Scientist: The target is the ribosomal protein S18 acetylase RimI-like enzyme from Actinoplanes.

Target sequence: MEDLRRRVQGYLLQHAGVAEGEVRVLEVAAARPVGLPPGGELILVGETSGVAVIRENLDVNERGFDPAAPAVTEGQAEGFRAQLRGAAAVTLRVEGRAVSAGMMLPVHDGVTELTGIATLAAYRGRGCAQVVTAALVEVAGARGAEVVFVRSVRAGLYARVGFRSL

Starting minibinder: FWILYMEIEKMSKEDKEKVLKELEEEYEEEKKKYEEAKKNGNNDDMDQSEKMIIALEYQIAAALK

Structure prediction before any mutation:
């Protein structure tokens, strides 16, 4: 527990310049599975993904934060490729429509933060964020993370994946 | 979140200083929204403000580079 606190705090100070927030932490080995909804498909988005795949992920993120956000351009999606270096994103499609997205930041000393988790307004309250979160935990583990954290007041959402308050 | 973050990274030092002031004002405004939502027990509004606060922290960090 003290080791986890120290590692998460170090990550936050280095990347966000803050050590505050409602931190929820998960040791990757303790992750709980979260099943796909009917018609669900998870798309891994990385530095080498096609621009249309990157664009799709950014579109969901932008509109999940601001429903009035303009459509992401191909140039903006291509620019985002640099942000995916050392990181990864996930898109959830339901019946062919991208509805939720999130990102894991680069892993440092076995720790990473999940952020930018957004779900289109019409699809909220259906467990999409939990699916995206669980997928990001798996990707983070494959990328060398031992510990994953989020900053969120939504204890119940993350508890289903196995996150606990720090 | 990421589009504005990337646009800020590409800005000149002068433009970064200008947008930093706007981001800091928005950050303070969003923190007020969070505290109002917390006072009212509105978890959905707290979550939305929290997401915006986190995005603003990264955008501010980009402006300070």
């Amino acid at each position: 527990m003290e080791d986890l606190r120290r590692r998460v705090q170090g990550y936050l100070l280095q990347h966000a310049g803050v050590a505050e927030g409602e931190v929820r932490v998960l040791e990757v080995a303790a992750a709980r599975p979260v099943g796909l909804p009917p018609g669900g498909e998870l798309i891994l988005v990385g530095e080498t993904s096609g621009v249309a795949v990157i664009r799709e992920n950014l579109d969901v993120n932008e509109r999940g934060f601001d429903p009035a956000a303009p459509a992401v351009t191909e140039g903006q999606a291509e620019g985002f490729r640099a942000q995916l270096r050392g990181a990864a994103a996930v898109t959830l499609r339901v019946e062919g429509r991208a509805v939720s997205a999130g990102m894991m930041l680069p892993v440092h000393d076995g720790v990473t933060e999940l952020t930018g988790i957004a779900t289109l307004a019409a699809y909220r309250g259906r467990g999409c964020a939990q699916v995206v979160t669980a997928a990001l935990v798996e990707v983070a583990g494959a990328r060398g993370a031992e510990v994953v954290f989020v900053r969120s007041v939504r204890a119940g959402l993350y508890a289903r994946v196995g996150f606990r308050s720090l | 979140f990421w589009i504005l973050y990337m646009e800020i990274e590409k800005m000149s030092k002068e433009d970064k200083e200008k947008v930093l002031k706007e981001l800091e004002e928005e950050y303070e405004e969003e923190k007020k929204k969070y505290e109002e939502a917390k006072k009212n027990g509105n978890n959905d509004d707290m979550d939305q403000s929290e997401k915006m606060i986190i995005a603003l922290e990264y955008q501010i960090a980009a402006a300070l580079k």

Colleague: All structures and outcomes here come from prediction rather than measurement, so real binding may differ.

Scientist: Do the binder changes M6R, Y34R and D47N enhance predicted affinity over the starting template?

Colleague: No, they diminish it, so the template stays. Binder M6 lies against target F80 and Q83, whereas arginine only hydrogen-bonds to target G79's backbone. Binder position 34 leaves target V153, and neutral N47 loses the salt bridge to target R154. Any of these could contribute.

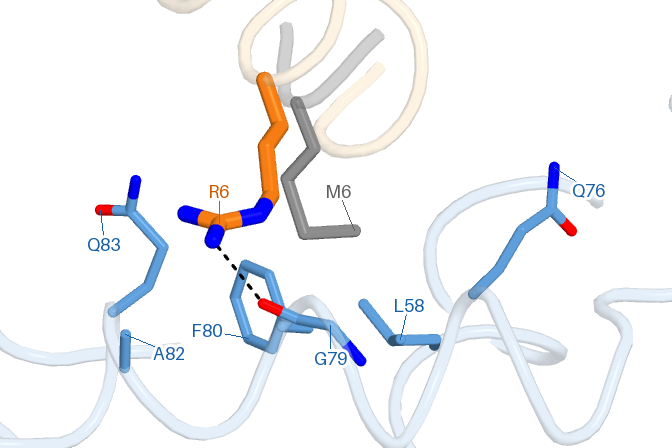
M6R near target G79, F80 and Q83, with the old side chain gray, the new one orange and target residues blue. Here and below, any dashes link polar atoms that lie close in one sampled model; a bond that most other predictions lack is treated as absent in the text.

Scientist: How would M52L with I54E change the interaction?

Colleague: It likely wouldn't, so neither is kept. Binder L52 lets go of target F65. Binder position 54 trades contact with target R151 for hydrogen bonds to target T115 and G116, perhaps offset by repulsion from target E113.

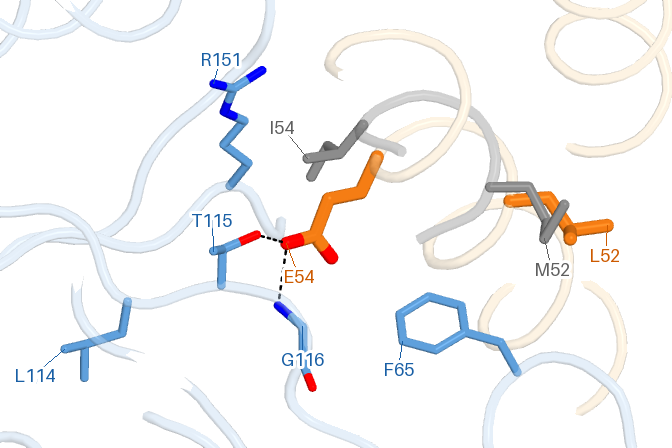
I54E and M52L with target F65, T115, G116 and R151.

Scientist: Does F1M with A61F give the target a stronger partner?

Colleague: Yes, a stronger one in the prediction, and it becomes the template. Binder M1 stays against target F65 and adds a backbone hydrogen bond to target N61. In the binder's third helix, F61 covers target Q14 through G17, where alanine made no steady contact. Either change could be responsible.

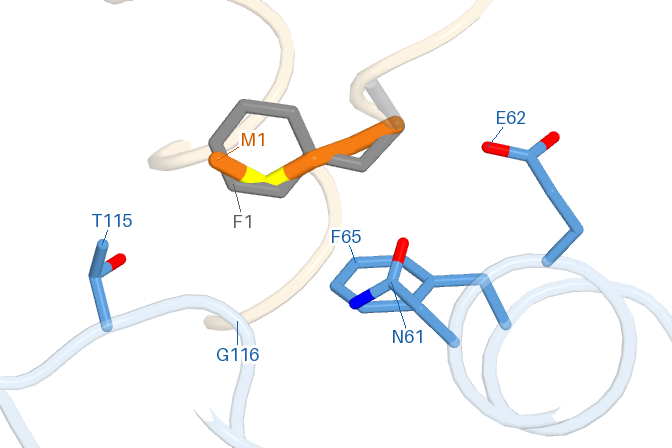
F1M beside target N61, E62 and F65.

Scientist: Is I3E a stronger binder, a weaker one, or no change?

Colleague: A far weaker predicted binder. In the binder's first helix, I3 nestles against target E62, V72 and Q76, with a backbone hydrogen bond to E62. Glutamate merely grazes Q76. A negative charge probably suits this partly greasy spot beside an acid poorly.

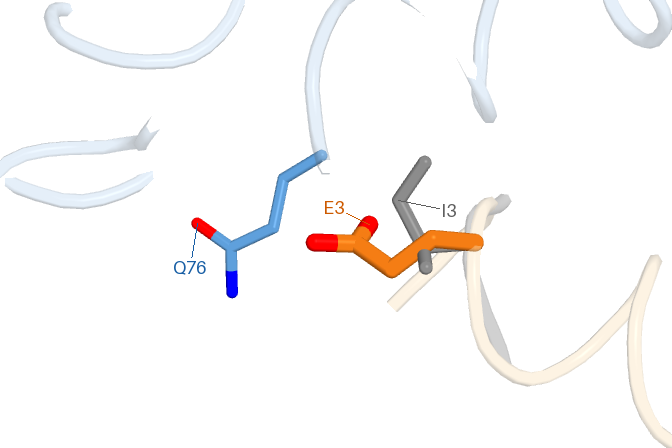
I3E near target Q76, with the old binder laid onto the new pose.

Scientist: Do E9K, Y34P and F61Y enhance affinity?

Colleague: No, predicted affinity falls sharply. Binder K9 still hydrogen-bonds to target Q83, and binder Y61 keeps target H15 through G17. Binder P34 loses target V153, and proline can disrupt the second helix, making it my suspect, though it isn't isolated.

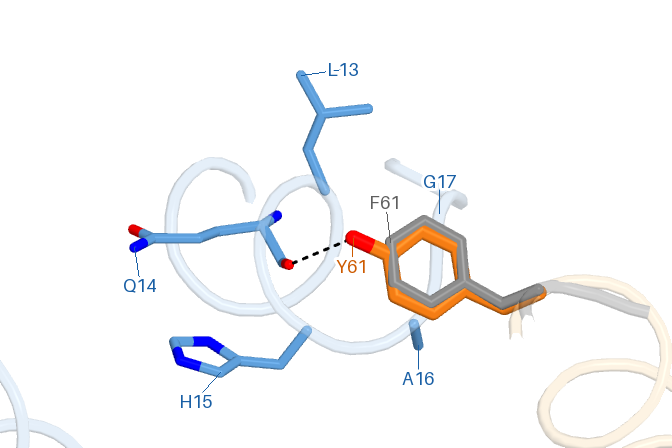
F61Y beside target Q14 through G17.

Scientist: How would E50L alone affect the interaction?

Colleague: It is predicted to make little difference and isn't kept. Leucine loses the hydrogen bond to target V153's backbone but touches target E22 and S152, while binder Y34 gains a hydrogen bond to E22. These may cancel.

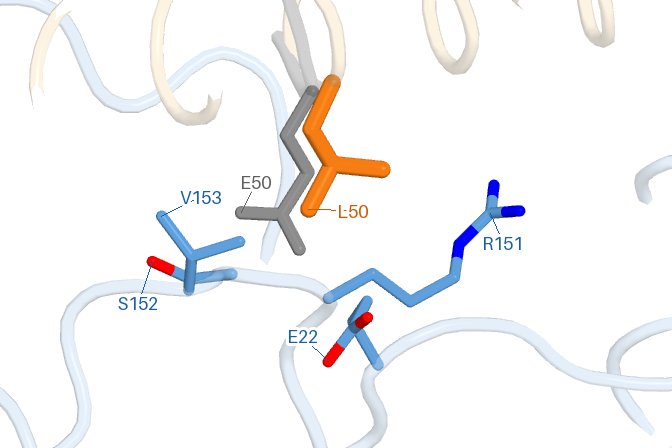
E50L among target E22, S152 and V153.

Scientist: Do E9Q, E50D and M52R make a stronger partner?

Colleague: Yes, by prediction, and all three join the template. Binder Q9 keeps the hydrogen bond to target Q83, and binder R52 has no steady contact. The shorter binder D50 retains the bond to target V153 and adds one to target S152, a plausible but unisolated gain.

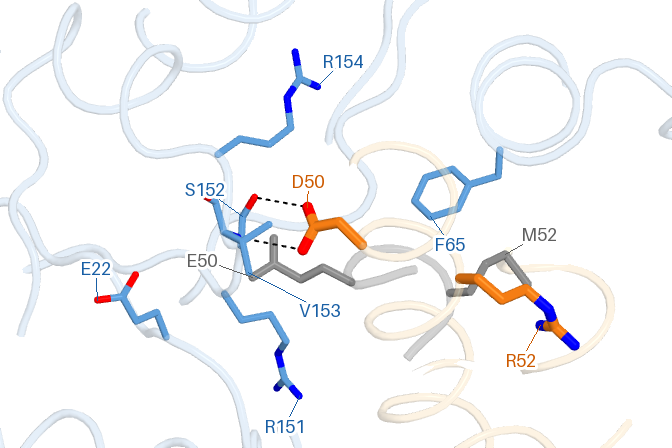
E50D and M52R with target F65, S152 and V153.

Scientist: Where does D50E with K51E fall: stronger, weaker or unchanged?

Colleague: Much weaker, as modelled. Binder E50 keeps aspartate's contacts, and binder E51 still touches target F65 while removing a like-charge pairing with target R124. Those contacts don't explain the drop, though elsewhere binder I3 loses target L58.

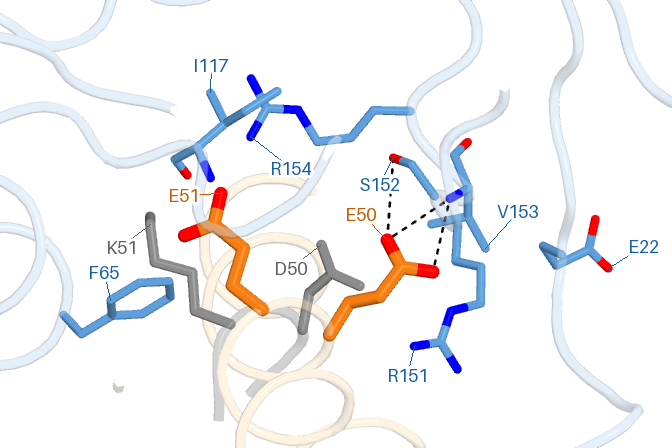
D50E and K51E with target F65, S152 and V153.

Scientist: Does the M1R, W2P variant show enhanced affinity?

Colleague: No, the prediction is far worse, with no reliable placement of the binder. In the template, binder W2 sits among target L58, N61, F80, M103 and T115, and its backbone bonds to target E62. Proline lacks both the large ring and the backbone NH, which may explain this, though R1 could contribute.

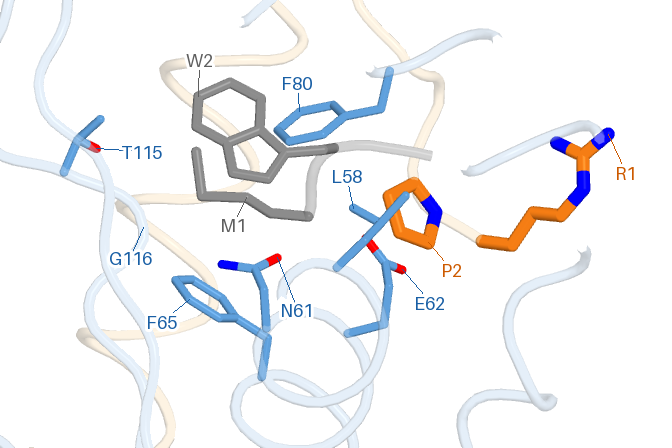
W2P and M1R near target L58, E62, F65 and F80, with the variant laid onto the earlier design's pose.

Scientist: What would M1S, I3E and E57M do to the interaction?

Colleague: They are predicted to weaken it greatly, again leaving the pose uncertain. I3E was already costly alone. Serine also offers target F65 less surface, and methionine cannot form binder E57's salt bridge with target R151.

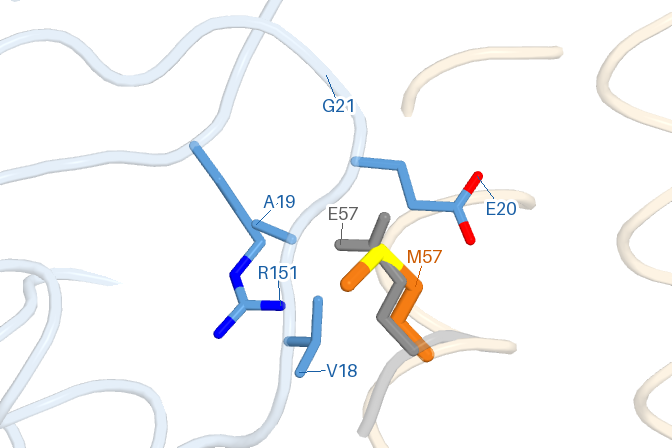
E57M near target A19, E20 and R151, with the variant laid onto the earlier design's pose.

Scientist: Does M1N with W2Y give the target a stronger partner?

Colleague: No, a weaker predicted one. Binder Y2 keeps most of tryptophan's neighbors and hydrogen-bonds to target T115's backbone. However, binder position 1 loses its backbone bond to target N61, and binder I3 its bond to target E62. The tip may be less firmly seated.

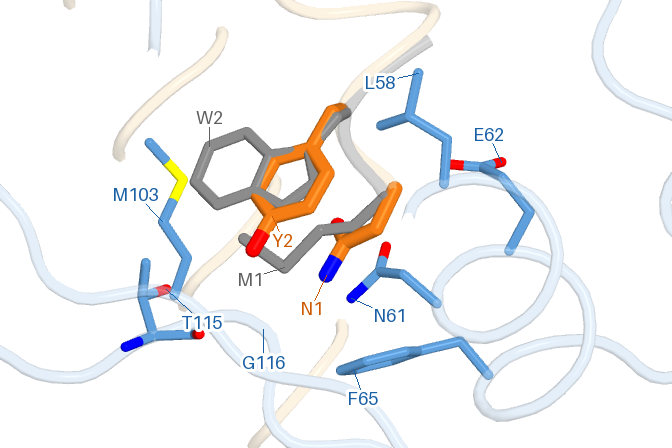
W2Y and M1N with target L58, N61, E62, F65 and T115.

Scientist: How would you sort M1D, W2M and F61S?

Colleague: As a far weaker binder in the model. Binder D1 puts a negative charge beside target E62, and binder M2 loses target N61, M103 and T115. Binder S61 only brushes the patch phenylalanine covered. Repulsion and lost bulk probably both matter.

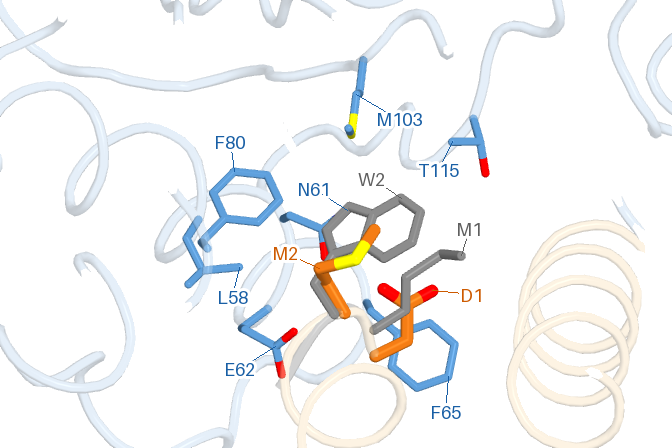
W2M and M1D with target E62, F80, M103 and T115.

Scientist: Is affinity enhanced by N43D, D47E and D50E?

Colleague: No, predicted affinity is diminished. Binder D43 hardly reaches target R154, while binder E47 preserves the salt bridge to it. Binder E50 loses the hydrogen bond to target S152, and binder I3 its bond to target E62. Both returns to E50 fare worse, hinting that aspartate fits better, though neither isolates it.

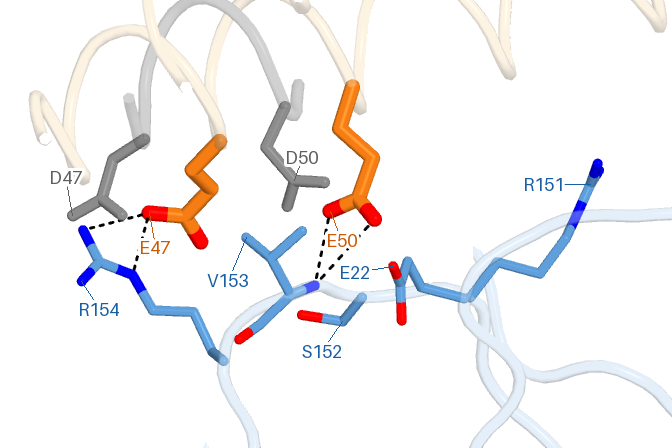
D50E and D47E beside target S152, V153 and R154.

Scientist: How would M1N, Q9R and Y34I alter the interaction?

Colleague: They are expected to weaken it greatly. Binder N1 still touches target F65, but the backbone bonds to target N61 and E62 disappear. Binder R9 loses the hydrogen bond to target Q83, while binder I34 keeps target V153. The losses cluster around the first helix.

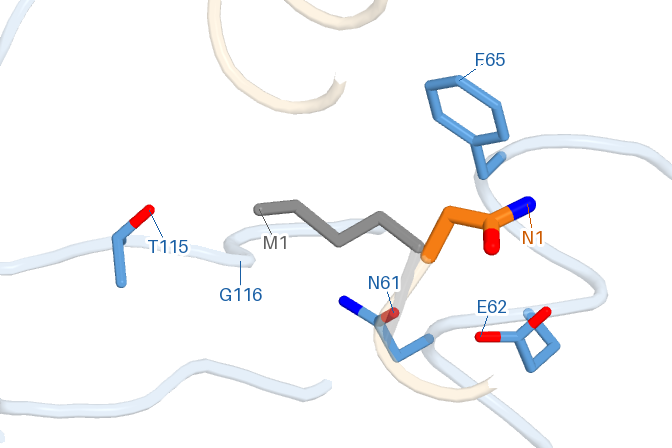
M1N near target N61, E62 and F65.

Scientist: Would D50N with F61A make a stronger partner?

Colleague: No, a weaker one is predicted. Binder N50 exchanges the hydrogen bonds to target S152 and V153 for one to target R151's backbone. Binder A61 vacates target H15 through G17. That fits a useful role for the ring, without separating the changes.

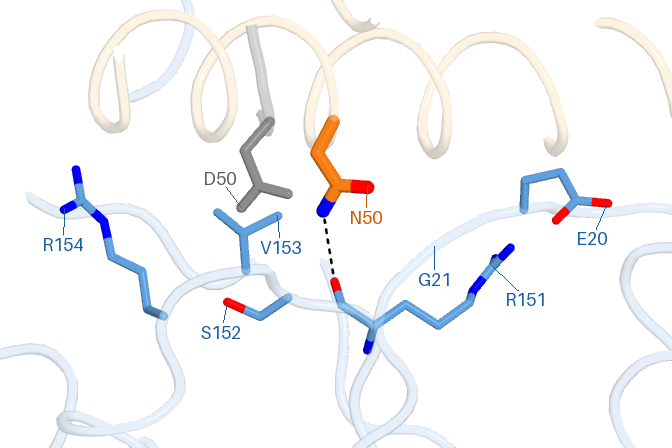
D50N among target R151, S152 and V153.

Scientist: Stronger, weaker or unchanged for M1W, M6N and Y58I?

Colleague: Far weaker, by prediction. Binder W1 loses the bond to target N61, while binder N6 adds hydrogen bonds to target G79 and Q83. Binder Y58 touches target A16, L105, T115 and R151 and hydrogen-bonds to target E113 and T115. Isoleucine, with no ring or hydroxyl, only touches T115, possibly the largest cost.

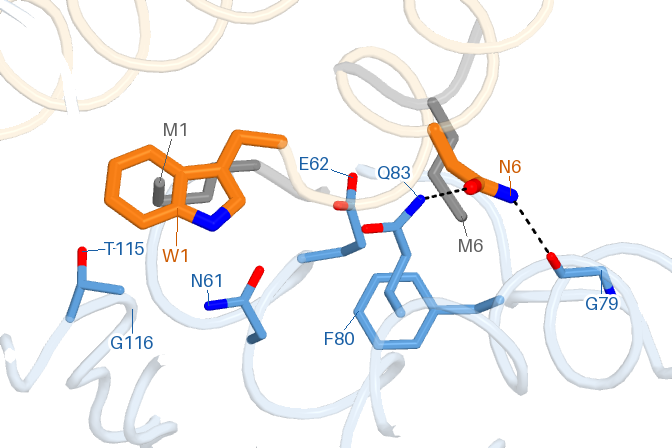
M1W and M6N with target E62, F65, F80 and Q83.

Scientist: Do I3M, Y27E and Y34W enhance affinity?

Colleague: No, computed affinity is diminished. Binder M3 preserves isoleucine's contacts and adds target V72, and binder W34 stays against target V153. In the second helix, binder E27 replaces a contact with target E20 with a like-charge pairing, so repulsion may be involved.

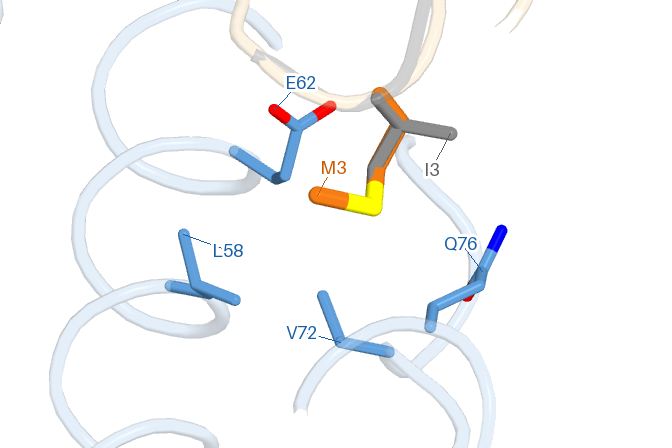
I3M among target L58, E62, V72 and Q76.

Scientist: What would D47E with E57K do to the interaction?

Colleague: Weaken it, according to the prediction. Binder E47 touches target R154 without a salt bridge this time. Binder K57 keeps a hydrogen bond to target E20's backbone but loses the salt bridge to target R151. These arginines seem to favor well-placed acids.

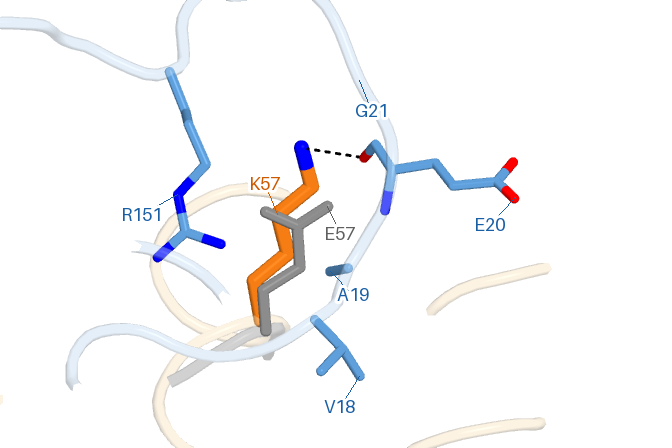
E57K near target E20 and R151.

Scientist: Does Y27K give the target a stronger partner?

Colleague: Yes, a stronger predicted partner, and it becomes the template. Lysine gives up tyrosine's contact with target E20 and makes no steady one itself. Elsewhere, binder Y34 and N43 engage target R154, and binder Q48 hydrogen-bonds to target R124. Longer-range attraction to E20 would fit this and the Y27E variant, but that is an inference.

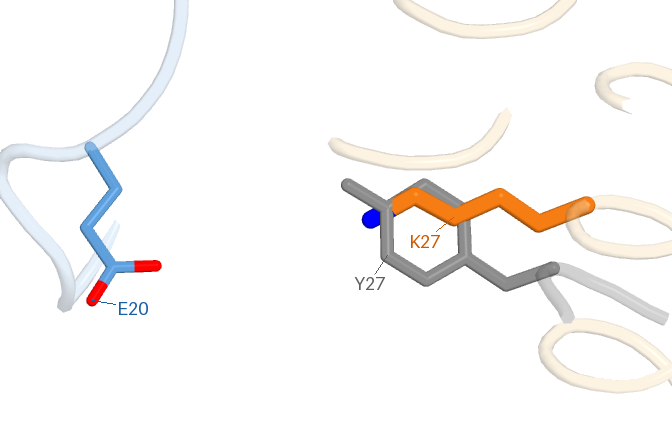
Y27K near target E20.

Scientist: Which design is best overall?

Colleague: The one carrying F1M, E9Q, Y27K, E50D, M52R and A61F. It is predicted to bind far better than the start, with a confidently modelled interface.

Final sequence: MWILYMEIQKMSKEDKEKVLKELEEEKEEEKKKYEEAKKNGNNDDMDQSDKRIIALEYQIFAALK

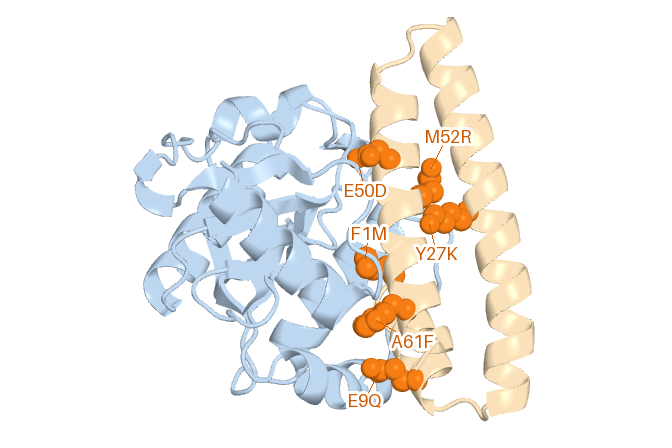
The whole final complex, with the target pale blue, the binder pale orange and side chains that differ from the start as orange spheres.

Scientist: What does this target want from a binder?

Colleague: The predictions favor a binder tip whose backbone bonds to target N61 and E62, with M1 against target F65. They favor binder W2 among target L58, F80 and M103, nonpolar side chains at binder positions 3 and 6, and a hydrogen-bonding partner for target Q83 at position 9.

Along the binder's third helix, they favor D47 and E57 opposite target R154 and R151, D50 beside target S152, Y58 reaching target E113, and F61 over target H15 and A16. In its second helix, they favor keeping Y34 against target V153 and placing lysine at 27.

They disfavor glutamate at binder position 3 most clearly. With less certainty, since these changes come in groups, they also disfavor acids at binder positions 1, 27 and 51, proline at 2 or 34, and smaller replacements for the aromatic residues at 2, 58 and 61.